The target was the molybdenum cofactor carrier from Photobacterium.

Target sequence: MKKIISGGQSGADIGALDAAIGKQFPVGGFCPQGREPQINLDPTVYPLIEVDGGYRQRTKANIQHSDATVIFYDSDVLGGSELTLYLCIKSKTPYKLIDTSLVSAATAAKVLHSFTLRHDVKVLNVAGPSQSRSPEMYAFVKNTIECLIDHYVVC

Starting minibinder sequence: MEILNQTDNQILVKSKSGKLLLFTKAASGEWSVFDASEDTVDDYDPNKKWIPADKIFEYAANQ

All structures and binding outcomes described here were predicted by computation rather than measured.

A26S in the binder, when compared with the starting sequence, produced about equivalent predicted binding. In this loop position, alanine and serine alike only grazed target Asp76. The new hydroxyl found no partner, and neighbouring binder Ala27 lost its backbone hydrogen bond to Asp76 at no evident cost. The starting design remained the parent sequence.

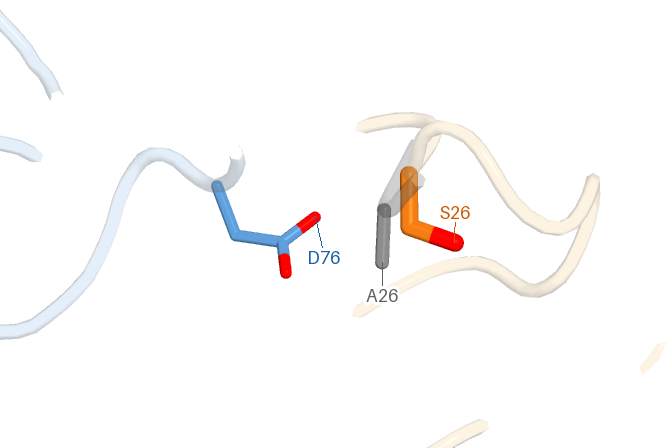
A26S beside target Asp76, with the old side chain in gray, the new one in orange and the target residue in blue. In every panel, a dashed line is a polar contact in that particular model; the description keeps to bonds found in a majority of the models.

With L20E, the binder was predicted to bind the target far more readily. Leu20, in the third strand, had simply rested against target Tyr86. Glutamate kept that packing, hydrogen-bonded to the tyrosine, and lay against target Lys90 in a salt bridge, while binder Thr40 came to touch target Leu83. A carboxylate probably suited this spot because the target helix presented a hydroxyl and a positive charge one turn apart. This variant became the parent sequence.

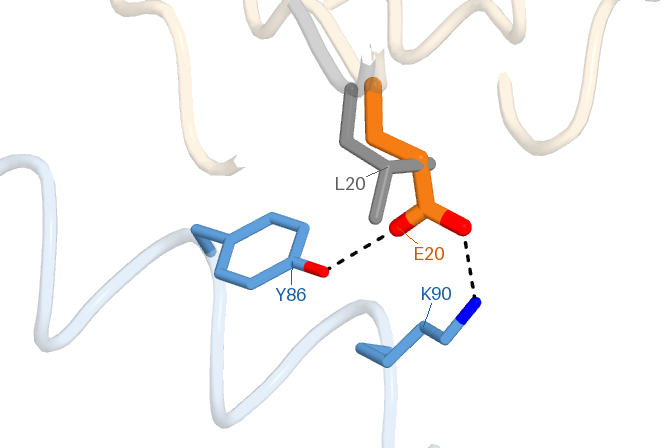
L20E with target Tyr86 and Lys90.

Here L22M/S32P raised predicted binding. In the third strand, methionine retained the leucine's contacts with target Leu85 and Tyr86 and also reached Glu82. In the fourth, proline exchanged the serine's hydrogen bond to target Glu82 for nonpolar contact with Leu78. The new packing may have outweighed that lost by binder Glu20 and Thr40, although neither mutation could be credited alone. Both were carried forward.

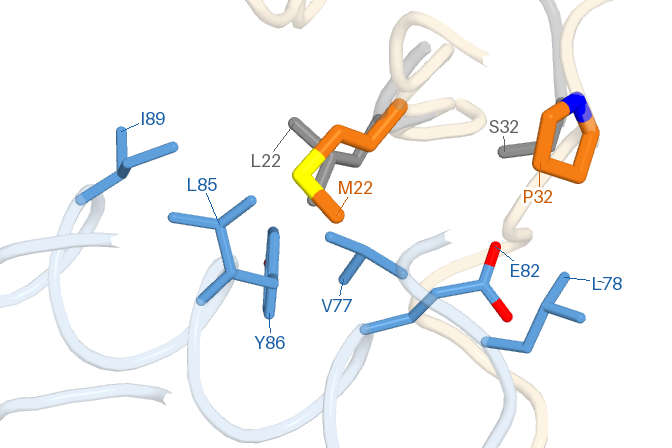
L22M/S32P with target Val77, Leu78, Glu82, Leu85, Tyr86 and Ile89.

N5Y, set against the parent sequence, gave much the same computed binding. Tyrosine preserved this first-strand position's contact with target Ile89 and added a hydrogen bond to Tyr95. However, binder Asn9 drew away from target Leu97, and binder Gln10 from Ile89, so gains and losses may have cancelled. Asn5 was retained.

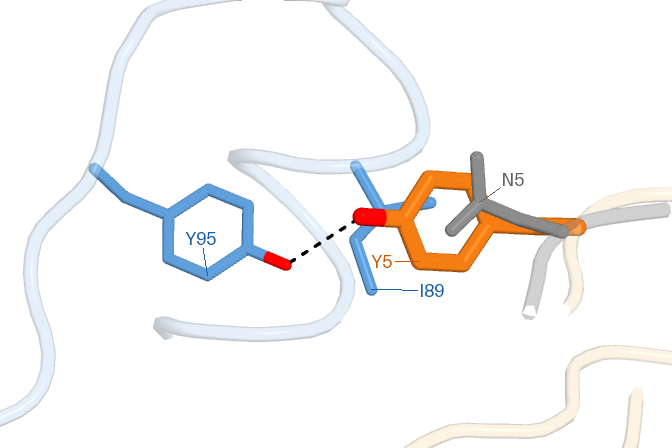
N5Y with target Ile89 and Tyr95.

Carrying N9E, the binder was expected to bind the target as before. Both side chains lay against target Leu97 from a binder loop, and a leucine offered the added charge nothing to pair with. The parent sequence was unchanged.

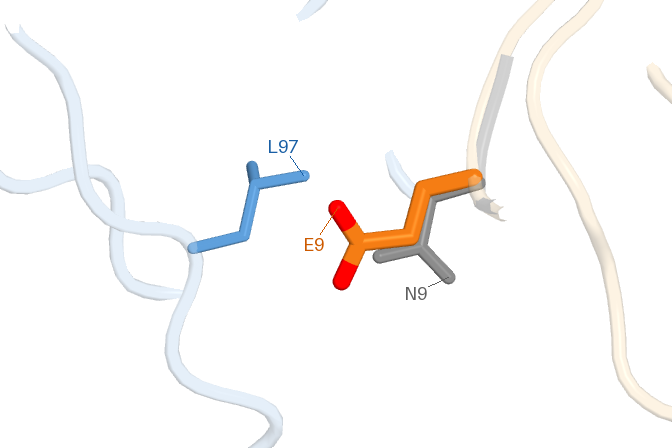
N9E beside target Leu97.

In the next variant, T40V strengthened modelled binding. The loop threonine had only skimmed target Tyr55 and Gly79, whereas valine settled against Gly79 and Leu83. Replacing a hydroxyl with a methyl group preserved the branched shape and plausibly matched this nonpolar patch better. Elsewhere, binder Asp42 and Asp43 gained hydrogen bonds to target Gln9 and Ser132, respectively, and binder Glu20 again leaned on Tyr86. The mutation joined the parent sequence.

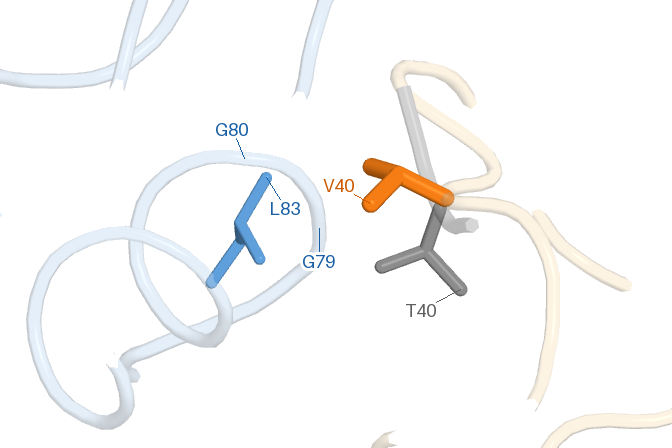
T40V with target Gly79, Gly80 and Leu83.

A27Y, when compared with this new parent sequence, yielded roughly equal predicted binding. The loop alanine had scarcely reached target Asp76, while tyrosine extended to target Leu102, and binder Asp42 picked up a hydrogen bond to target Ser130. The added contacts brought no clear benefit, and the mutation was set aside.

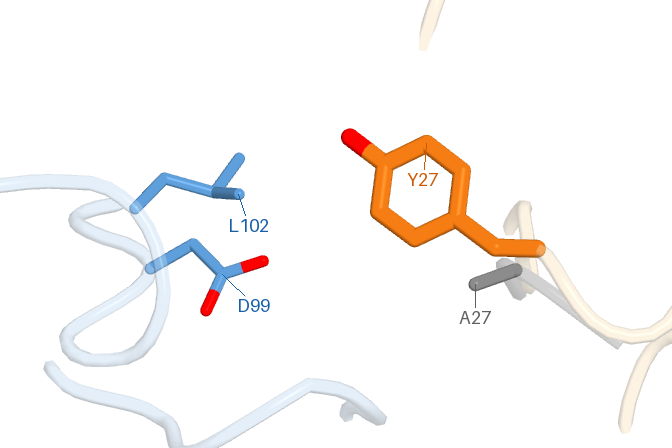
A27Y with target Asp99 and Leu102.

With A27I/F34Y, the binder was predicted to engage the target less readily. Ile27 touched target Ser75 and made a backbone hydrogen bond to Asp76. In the fourth strand, Tyr34 met target Glu82, Leu83 and Tyr86 just as phenylalanine had, but its hydroxyl gained no hydrogen bond to the target. The binder's bonds from Asp42 to target Gln9 and from Asp43 to Ser132 also disappeared. Those losses or the unpaired hydroxyl could have been responsible, but the mutations were not separated. Neither was kept.

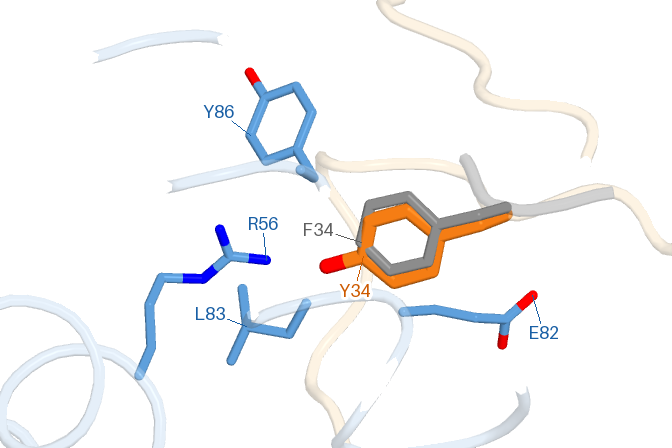
F34Y with target Arg56, Glu82, Leu83 and Tyr86.

Here T24N/D43Q lowered computed binding. In the third strand, asparagine replaced the threonine's packing against target Val77 with a hydrogen bond to that residue's backbone. In the loop, Gln43 kept the backbone bond to target Arg133 but lacked the aspartate's bond to Ser132. Binder Asp42 switched from target Gln9 to Ser130, and binder Gln10 and Val41 gained hydrogen bonds. These new polar contacts apparently did not repay what was lost, whichever mutation was at fault, and the parent sequence stood.

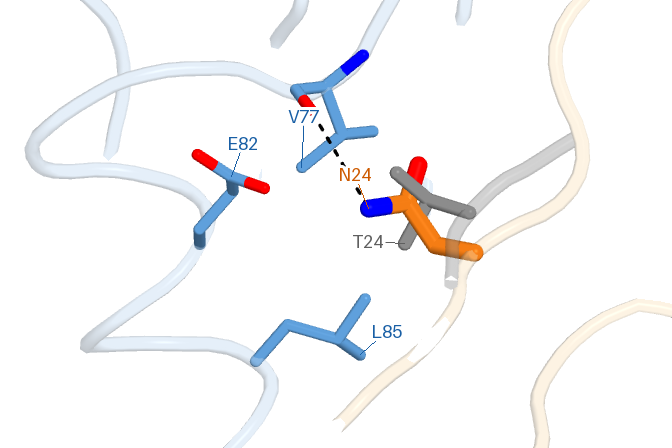
T24N with target Val77, Glu82 and Leu85.

T24I, relative to the parent sequence, produced far looser predicted binding. The larger side chain pressed against target Glu82 instead of Val77, and binder Asp42 and Asp43 both lost their backbone hydrogen bonds to target Arg133. The added bulk or the missing hydroxyl may have altered how the binder sat, with effects reaching a separate loop. Thr24 was retained.

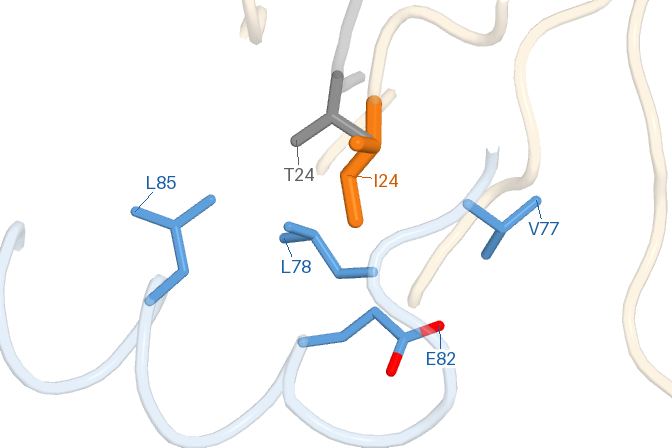
T24I with target Val77, Leu78, Glu82 and Leu85.

Bearing M22L/T24V, the binder was expected to bind far less readily. Leu22 touched the same target residues as methionine, but Val24 met target Leu78 rather than Val77. Binder Pro32 lost Leu78, binder Trp50 gained Val77, and the loop hydrogen bonds to target Gln9 and Ser132 vanished. Because valine is close to threonine in size, the result hinted that the Thr24 hydroxyl mattered, although the return to leucine could also have contributed. The variant was dropped.

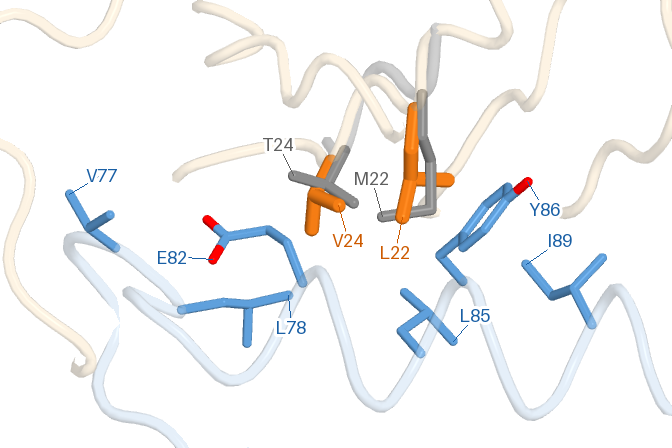
M22L/T24V with target Val77, Leu78, Glu82, Leu85, Tyr86 and Ile89.

Here D42I held modelled binding about steady. The loop aspartate's hydrogen bond to target Gln9 and backbone bond to Arg133 gave way to isoleucine packing against Tyr55, while binder Asp43 gained a bond to target Ser130. The position seemed able to trade polar contact for nonpolar contact. With no clear gain, the parent sequence kept Asp42.

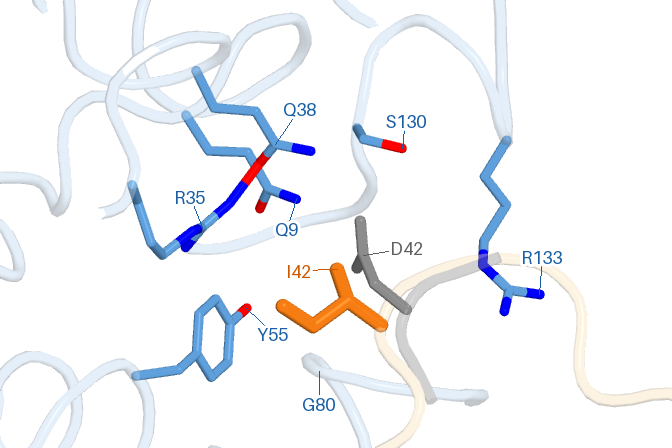
D42I with surrounding target residues, including Gln9, Tyr55, Ser130 and Arg133.

E20Y, when compared with the parent sequence, gave far weaker predicted binding. The variant could not be placed reliably on the target, so its contacts were unknown. Tyrosine could not supply the glutamate's salt bridge to target Lys90 and might have crowded Tyr86. The loss of charge would also fit the poorer showing of leucine here, and Glu20 stayed.

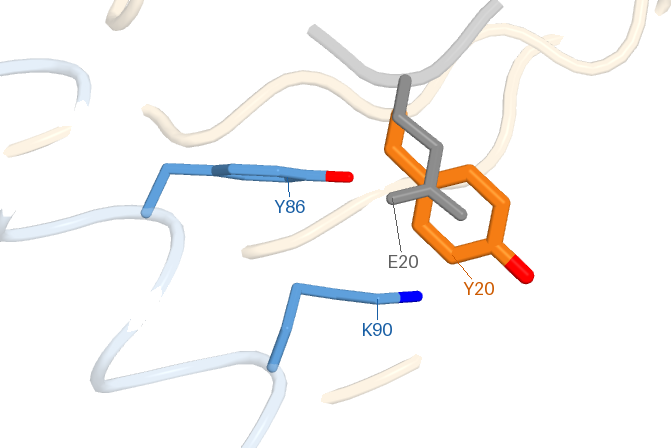
E20Y laid onto the pose of the parent sequence, with target Tyr86 and Lys90.

With N5L, the binder was computed to bind the target much less readily. No dependable bound arrangement emerged. Asn5 had rested against target Ile89, seemingly a suitable neighbour for leucine, and the larger tyrosine had been tolerated, so the contacts did not explain the result. The mutation was discarded.

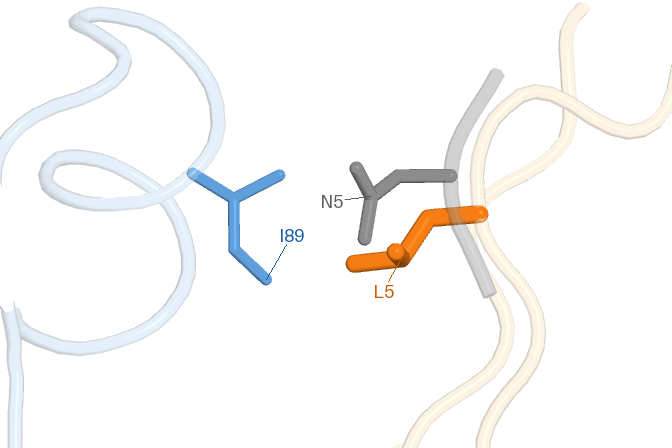
N5L laid onto the pose of the parent sequence, beside target Ile89.

Here M22I sharply lowered predicted binding and left the binder's placement uncertain. Methionine had spanned target Glu82, Leu85 and Tyr86, and leucine had also been accommodated against this helix. Unlike either, isoleucine branches next to the backbone, which may have made it a poor fit for the space. Met22 was retained.

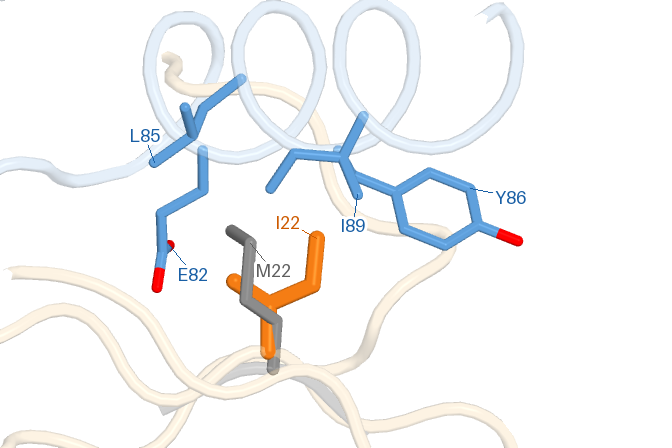
M22I laid onto the pose of the parent sequence, with target Glu82, Leu85, Tyr86 and Ile89.

A26Y/V40Q, set against the parent sequence, produced far looser modelled binding. Tyr26 made fuller contact with target Asp76 than alanine had. Gln40 still touched target Leu83 and gained a hydrogen bond to Arg56, but gave up Gly79. Binder Asp42 lost its backbone bond to target Arg133, and Asp43 its bond to Ser132. A longer, polar residue at position 40 may have unsettled this loop, consistent with valine's advantage over threonine, but an effect of Tyr26 could not be excluded. Neither mutation was adopted.

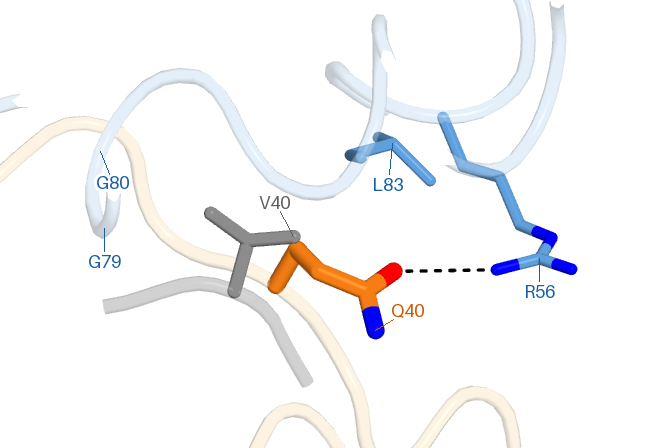
V40Q with target Arg56, Gly79, Gly80 and Leu83.

The best design overall carried L20E/L22M/S32P/T40V. Its interface was modelled with confidence, and it was predicted to bind far better than the starting design.

Final sequence: MEILNQTDNQILVKSKSGKELMFTKAASGEWPVFDASEDVVDDYDPNKKWIPADKIFEYAANQ

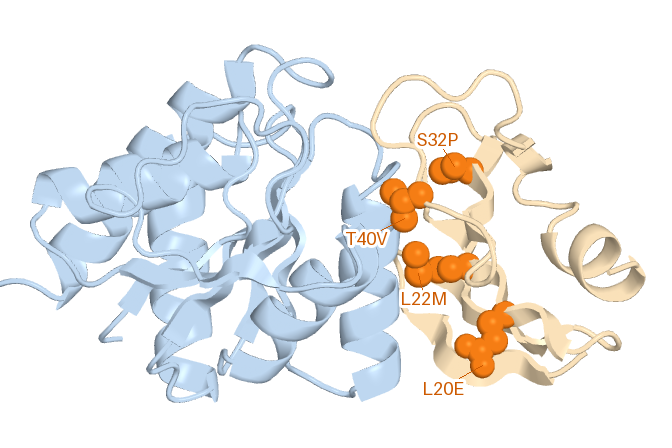
The whole final complex, with the target in pale blue, the binder in pale orange and the side chains that differ from the start as orange spheres.

Taken together, the predictions favored a binder whose strands covered the target helix from Glu82 to Lys90, with mostly nonpolar packing and a well-placed charge. The clearest preferences were glutamate at binder position 20, paired with target Tyr86 and Lys90, and a compact nonpolar valine at position 40, against Gly79 and Leu83. Flexible Met22 on the helix and Pro32 on target Leu78 were favored as a pair, and small, hydroxyl-bearing Thr24 beside target Val77 outranked every variant that replaced it. Binder Phe34 and Leu12 added packing against Tyr86, Trp50 covered Leu78, and Lys48 paired with Glu82, although none was tested alone. The binder loop at positions 42 and 43 supplied hydrogen bonds to target Gln9, Ser132 and Arg133, some of which were missing in several poorer variants, though position 42 also accepted isoleucine.

The predictions disfavored tyrosine at binder position 20, isoleucine at 22 or 24, and leucine at 5. Tyrosine at 34 and glutamine at 40 or 43 were suspect only as members of losing pairs. Extra contacts from positions 5 and 27 brought no clear gain, so this target appeared to reward matched shape and charge along its helix and the adjoining loop more than added contact elsewhere.